The target is small ribosomal subunit protein uS5 from Lactococcus lactis subsp. cremoris.

Target sequence: MAENRRNDREQSEFEERVVSINRVTKVVKGGRRLRFAALVVVGDRNGRVGFGTGKAQEVPEAIRKAIEAAKKNLITVPMVGTTLPHEALGVFGGGKILLKPAVEGAGVAAGGAVRAVLELAGVADVTSKSLGSNTPINVVRATVDGLTQLKRAEEVAALRGKSVSDFA

Starting minibinder sequence: DDDDIPGYPLNVNLRFYFYTEGGRKMTVEFNHTVEKASKRLIRRSNAKIKRLKEMSGGSAKESLALFHELTELVFRYEE

Structure prediction before any mutation:
Amino acid sequence: MAENRRNDREQSEFEERVVSINRVTKVVKGGRRLRFAALVVVGDRNGRVGFGTGKAQEVPEAIRKAIEAAKKNLITVPMVGTTLPHEALGVFGGGKILLKPAVEGAGVAAGGAVRAVLELAGVADVTSKSLGSNTPINVVRATVDGLTQLKRAEEVAALRGKSVSDFA
Amino acid sequence: DDDDIPGYPLNVNLRFYFYTEGGRKMTVEFNHTVEKASKRLIRRSNAKIKRLKEMSGGSAKESLALFHELTELVFRYEE
């Protein structure tokens, strides 16, 4: 409804989770600078999730930059009920994360940073298994890689049906 | 038996949260191990961890400032 006025700018849509803080040393001309790197996951628990990194001389600024990056890197996770439509294997660097649909009530069987991504995406029931590196950034990137592979069967069929009707 | 002599493991397993302006929940998870910490480093780190947990659900600015102090403390020792 176009005239449904909402005054809900105060309502938070995205939850944020800092899943890693690391020290970094930036080598520049004339010396080194101590910096911090933050890895943040953001999501609305309703199919949208993103991650980002930020670097700064102070942790709060690194986190702020990571949040900004994460909000520009959102994906939409297709779901069937409370779980994924099919399994997927996400890979990034040494990170390999196998994601499997799970029955209602199974919960999120994932650890650490993988759990942060799945929970903030709004996945209620899923099994995950790390098959490679457990470095937080690699597992987050691998998890997102797996999530981007997901398609619902009806979504694919609707796209094909829509395309055919447009040109037929 | 100096409190500054390194030799004790320090395991930081910290989770705390706060609300940003606009009501967004931010959760911070920080897990870090210093293999050979001094007693003074452990004492100072644990005091900050305790305060961060007590401040959970409170001011974003104060929580992030204290968290930054904790990270500087534990990471500087490893330099």

All structures and binding effects described here are computed predictions, not measurements.

## Step 1: E21D and R24T

Binder loop residue E21 has no steady target contact. R24, on strand 2, lies against target F14 and forms a salt bridge with E16, but sits near the target's positive K71. If E21D and R24T were made, would binding suffer?

Prediction: No, binding should improve, and this variant becomes the running best. T24 rests against target E15 and E16, while D21 makes no steady contact. Relief from charge repulsion may outweigh the lost salt bridge, though neither mutation is tested alone.

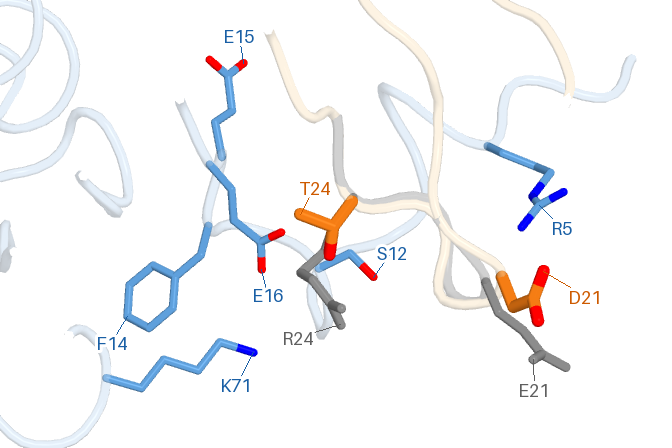
R24T and E21D, with old side chains in gray, new ones in orange and target residues, including F14, E15, E16 and K71, in blue. These views use one predicted model apiece and draw its polar contacts as dashes; the text follows the consensus of the predictions, so the two can differ.

## Step 2: T71F

T71, on binder helix 2, touches target V59. Would you expect T71F to help the binder engage the target?

Prediction: No, it should hinder engagement severely, so T71 stays. The variant has no reliable bound structure to inspect, but a phenyl ring is plausibly too large for the space beside V59.

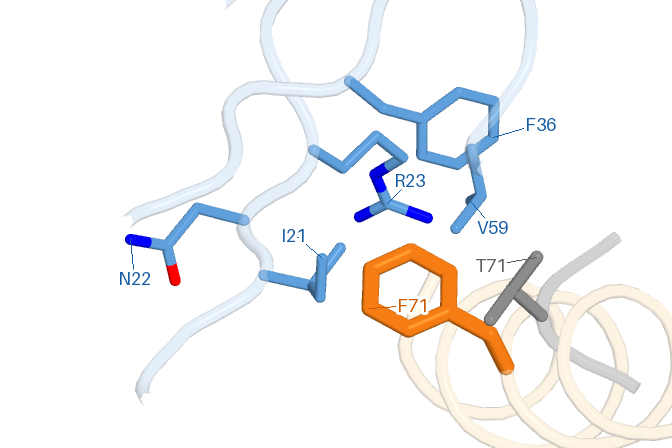
T71F with target I21, N22, R23, F36 and V59.

## Step 3: K25R

K25, on binder strand 2, touches target E15 and pairs its backbone with that of E16. Suppose you are considering ordering K25R: does it bind better or worse than the running best?

Prediction: Probably worse, so K25 is kept. R25 preserves both interactions. Elsewhere, binder T24 gains hydrogen bonding to target Q11, while binder R15 approaches the like-charged target R115. That repulsion might contribute, but the local contacts offer no explanation.

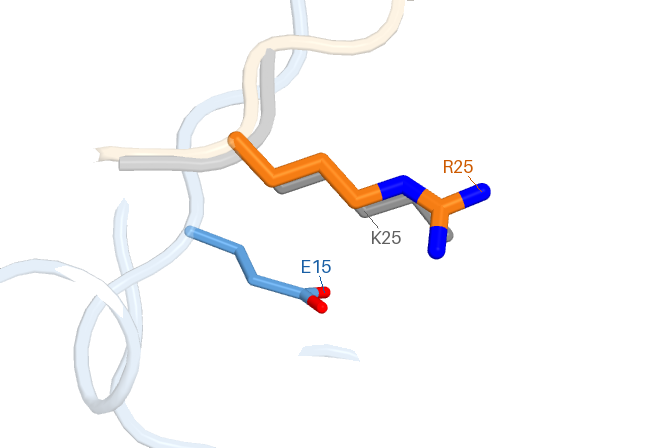
K25R with target E15.

## Step 4: G22E, K48Y and R76Y

Binder G22 (loop), K48 (helix 1) and R76 (helix 2) all lack steady target contacts. If G22E, K48Y and R76Y were made, would binding suffer?

Prediction: No, it should hold steady, and the running best is unchanged. Y76 only grazes target R23, and the other two remain unengaged. These side chains seem too peripheral to add much.

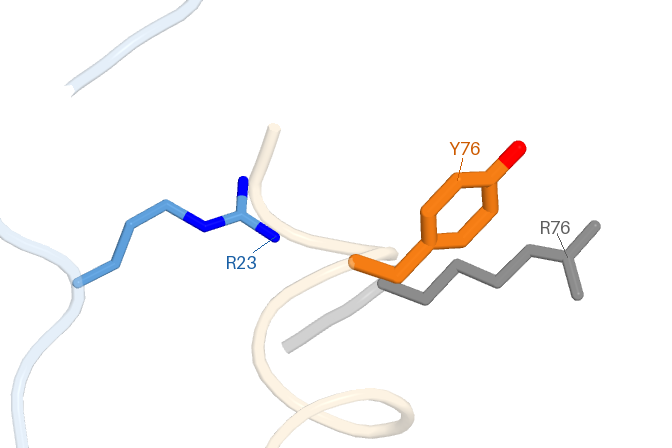
R76Y with target R23.

## Step 5: H68Y

H68, on binder helix 2, nestles among target F36, E58, V59 and P60 and hydrogen-bonds to the V59 backbone. Would you expect H68Y to help engagement?

Prediction: No, engagement should be far poorer, and H68 stays. No dependable binding arrangement emerges. Tyrosine is longer than histidine and places its polar group differently, so it probably cannot reproduce the snug fit and hydrogen bond.

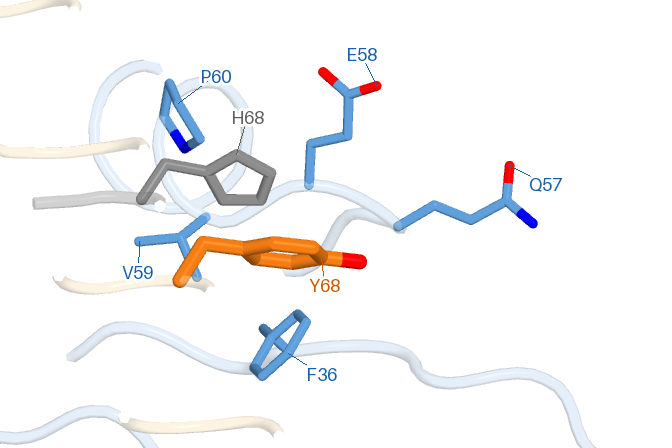
H68Y with target F36, Q57, E58, V59 and P60.

## Step 6: F75W

F75, on binder helix 2, covers target I21, N22, R23 and F36. If you ordered F75W, would it bind better or worse than the running best?

Prediction: Worse; binding is expected to drop, so F75 remains. W75 reaches the same residues, but binder H68 loses its hydrogen bond to target V59, and binder M26 leaves target I67. The larger ring may shift the binder, at a cost that new contacts elsewhere do not repay.

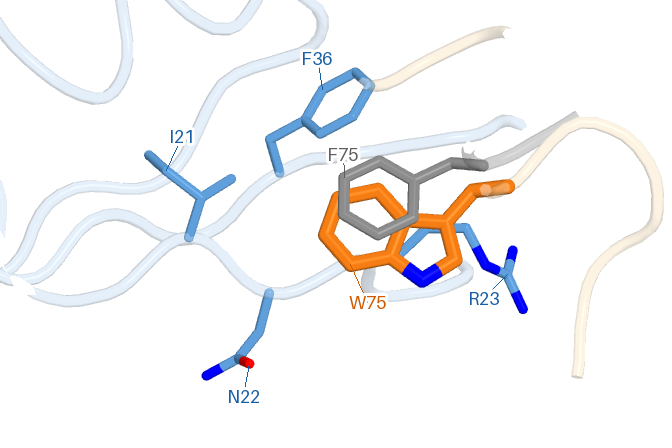
F75W with target I21, N22, R23 and F36.

## Step 7: T24Y, K25Y and M26W

Along binder strand 2, T24 and K25 contact target E15 and E16, while M26 touches target E16, I63 and I67. If T24Y, K25Y and M26W were made, would binding suffer?

Prediction: Yes, modelled binding suffers greatly, and the set is dropped. The binder cannot be placed with confidence. Three consecutive aromatic residues may crowd the pairing between binder and target strands, though no single one can be blamed.

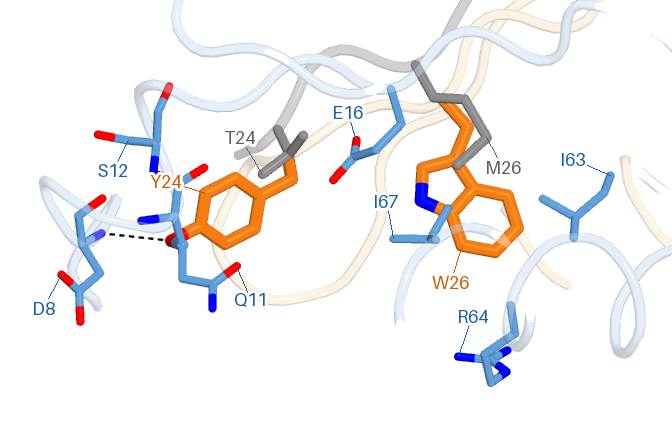
M26W and T24Y with target residues including Q11, E16, I63 and I67.

## Step 8: V12I, L70F and E79Q

Binder V12 (strand 1) and L70 (helix 2) make no steady target contact, and the terminal E79 only brushes target R23, T25, R32 and L34. Would you expect V12I, L70F and E79Q to help engagement?

Prediction: No, engagement seems unaffected, and none is carried forward. Q79 hydrogen-bonds to target R32, and binder Y19 and T24 gain hydrogen bonds to target R9 and S12. Lost packing against target I67 and V59 may offset these gains.

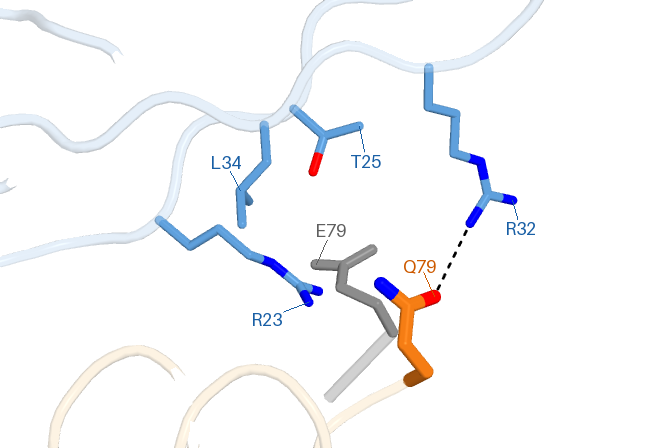
E79Q with target R23, T25, R32 and L34.

## Step 9: K25Y and H68L

Binder K25 meets target E15 and the E16 backbone, while binder H68 occupies the site around target F36, V59 and P60. Before ordering K25Y with H68L, would you expect better or worse binding than the running best?

Prediction: Far worse, and both are discarded. There is no trustworthy bound structure. Leucine cannot make histidine's side-chain hydrogen bond, an explanation consistent with step 5, but K25Y could also contribute.

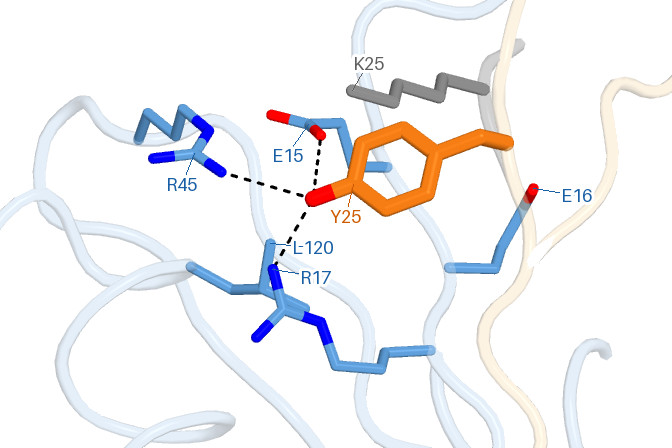
K25Y with target residues including E15, E16 and R17.

## Step 10: M26K, H68Y and T71V

Binder M26 touches target E16, I63 and I67, and binder H68 and T71 both meet target V59. If M26K, H68Y and T71V were made, would binding suffer?

Prediction: Yes, it should suffer badly, so the running best stands. The binder finds no convincing placement. H68Y alone has a similar effect and could account for this one, leaving little to conclude about its companions.

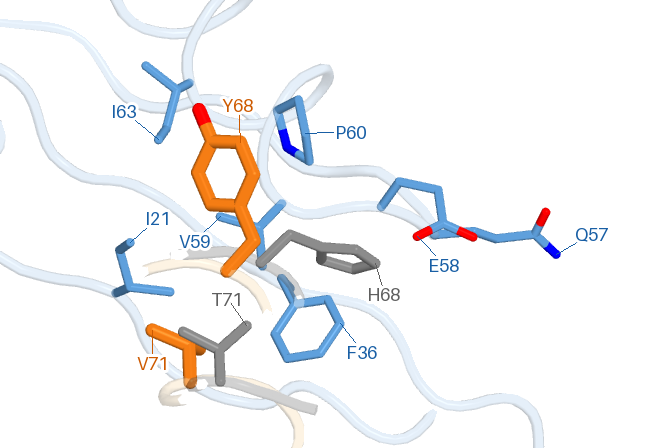
H68Y and T71V with target residues including F36, E58, V59 and P60.

## Step 11: M26R

Binder M26 reaches from target strand residue E16 to the helix residues I63 and I67. Would you expect M26R to help engagement?

Prediction: No, engagement looks about the same, and M26 is retained. R26 keeps contact with target E16 and I67 and adds a salt bridge to E16, but leaves I63. Binder H68 also loses its hydrogen bond. Arginine's long, flexible chain may partly imitate methionine, with the charge pairing making up the difference.

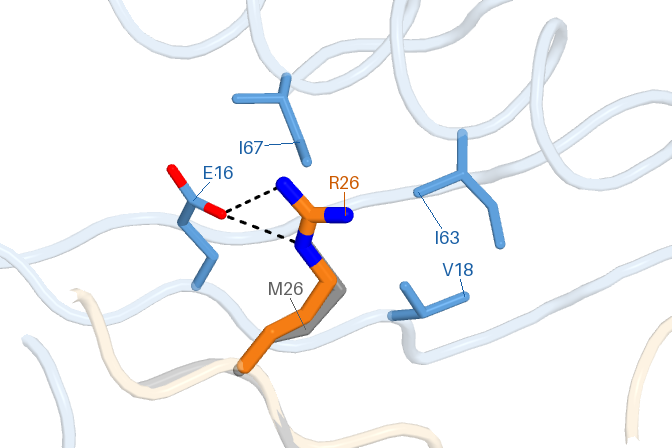
M26R with target E16, V18, I63 and I67.

## Step 12: Y19Q and V28F

Y19, on binder strand 1, has no steady target contact, and V28, on strand 2, rests on target V18. If you ordered Y19Q with V28F, would it bind better or worse than the running best?

Prediction: Worse; computed binding drops, and neither is kept. F28 touches target V18 and I63, while binder M26 loses I63. The ring may simply displace its neighbor, although Q19 could matter without touching the target.

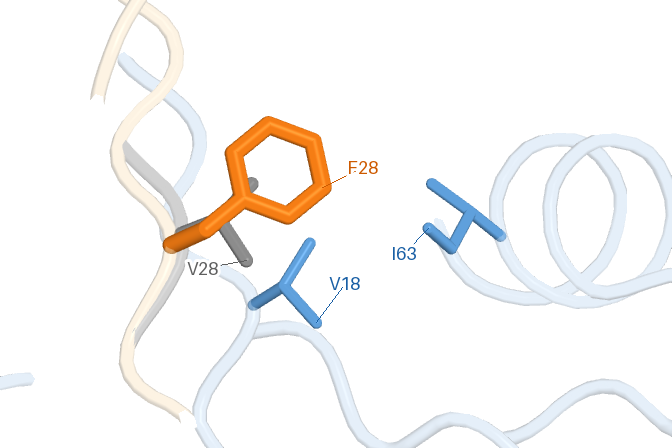
V28F with target V18 and I63.

## Step 13: M26H

Binder M26 lies against target E16 and the hydrophobic I63 and I67. If M26H were made, would binding suffer?

Prediction: Yes, a large loss is expected, so methionine stays. H26 touches and hydrogen-bonds to target E16 but reaches neither isoleucine. Methionine and arginine both reach that helix, suggesting that this position needs length and flexibility that a compact polar ring lacks.

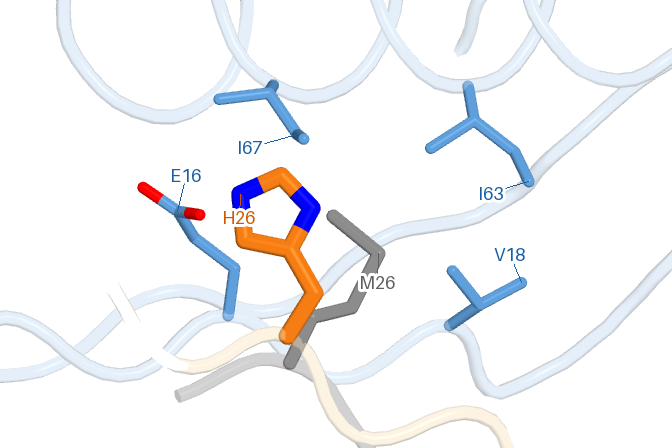
M26H with target E16, V18, I63 and I67.

## Step 14: R15Y and F67Y

R15, on binder strand 1, sits near the like-charged target R17. F67, on binder helix 2, presses against target I21 and V59. Would you expect R15Y and F67Y to help engagement?

Prediction: No, they should hinder it greatly, and both are dropped. Y15 has no steady contact. Y67 keeps the same partners, but binder F30 loses target I21. A hydroxyl may be costly in this hydrophobic patch, though the two mutations are not separated.

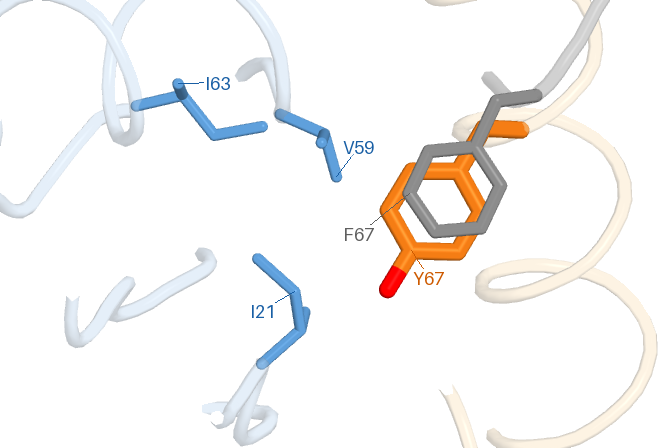
F67Y with target I21, V59 and I63.

## Step 15: E72V

E72, on binder helix 2, lies against target F36. You are weighing an order for E72V: does it bind better or worse than the running best?

Prediction: Better; modelled binding improves, making this the running best. V72 touches target L34 as well as F36, and binder R76 also reaches L34, although binder M26 loses target I67. A small nonpolar side chain probably suits this oily surface better than a carboxylate, which prefers water.

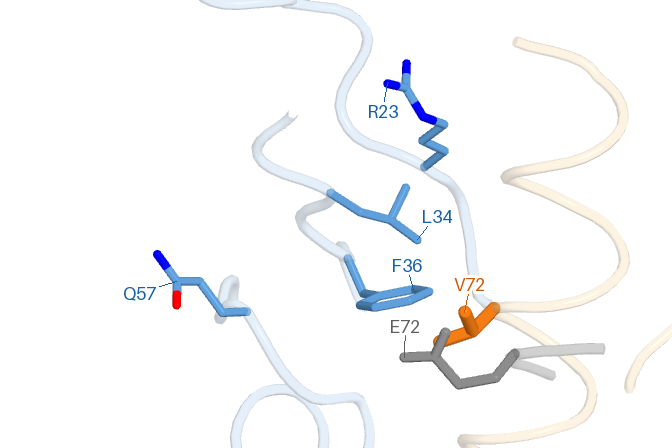
E72V with target R23, L34, F36 and Q57.

## Step 16: E35K, M55K and E79Q

Binder E35 (loop) and M55 (helix 1) lack steady target contacts, while E79 now forms salt bridges with target R23 and R32. If E35K, M55K and E79Q were made, would binding suffer?

Prediction: Yes, binding should suffer, and the set is not kept. Q79 offers only a hydrogen bond to target R32, and neither lysine engages. Lost salt bridges may matter here, whereas E79 has only faint contacts in step 8. The lysines could also act through overall charge or the binder's fold.

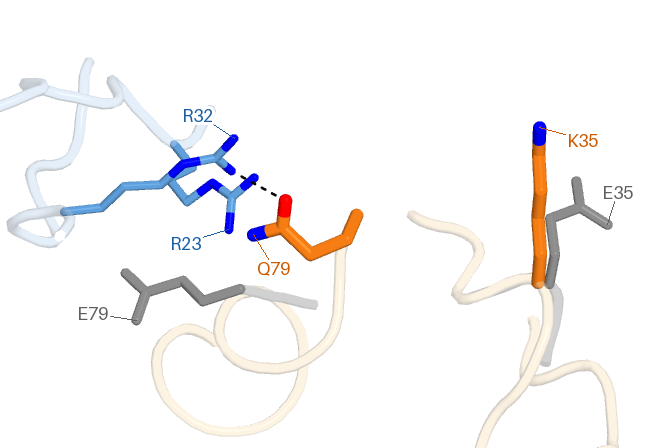
E79Q and E35K with target R23 and R32, the old binder overlaid on the new pose.

## Step 17: R15E, F18A and T71V

In the running best, R15 and F18 on binder strand 1 have no steady target contact, and T71 touches target F36 and V59. Would you expect R15E, F18A and T71V to help engagement?

Prediction: Yes, they should help slightly, and all are carried forward. E15 forms a salt bridge with target R17, V71 keeps threonine's partners, and A18 remains unengaged. Binder E79 loses its salt bridge to target R23. Charge pairing and a nonpolar side chain of threonine's size are plausible benefits, but neither is isolated.

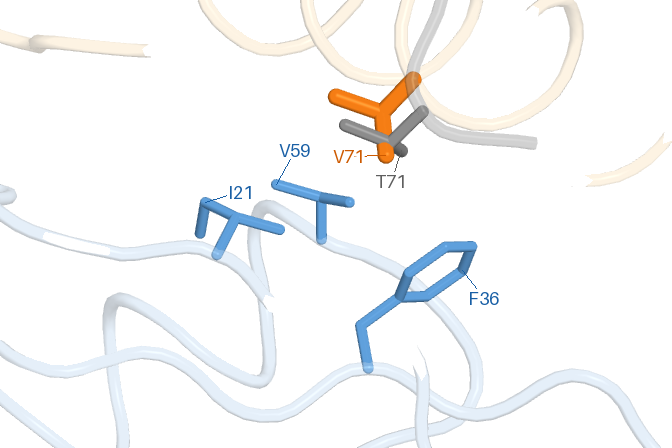
T71V with target I21, F36 and V59.

## The resulting design

The best design in the series carries R15E, F18A, E21D, R24T, T71V and E72V. It is predicted to bind far better than the start, with a confidently modelled interface.

Final sequence: DDDDIPGYPLNVNLEFYAYTDGGTKMTVEFNHTVEKASKRLIRRSNAKIKRLKEMSGGSAKESLALFHELVVLVFRYEE

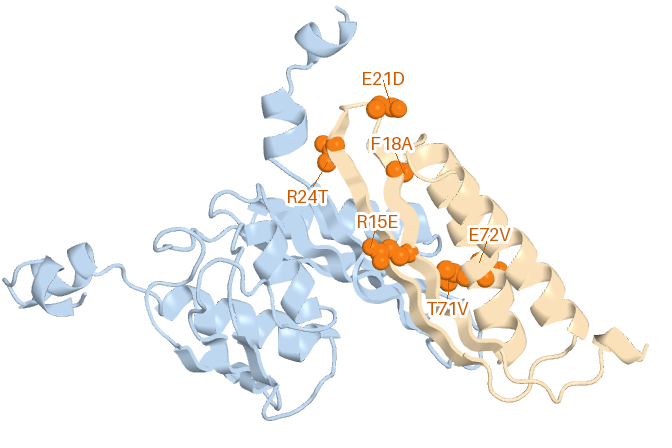
The final complex, with the target pale blue, the binder pale orange and side chains that differ from the start as orange spheres.

## What this target wants

The predictions favor a binder that pairs a strand with the target and lays a helix across the neighboring hydrophobic surface. On the strand, binder K25, T27 and E29 hydrogen-bond through their backbones to target E16 and V18. Binder position 26 suits a long, flexible side chain such as methionine or arginine, and the favored variants have compact residues at 24 and 28. Acidic residues at binder positions 15 and 29 complement target R17.

On the helix, the predictions favor phenylalanine at 67 and 75, histidine at 68 for its fit and hydrogen bond to target V59, threonine or valine at 71, and valine at 72 against target F36.

They disfavor larger rings at binder positions 68 and 75, a bulky residue at 71, and histidine at 26. With less certainty, because the mutations come in groups, they also argue against crowding the pairing strand with aromatics, adding a hydroxyl at 67, or removing the charge at 79 when it pairs with target arginines.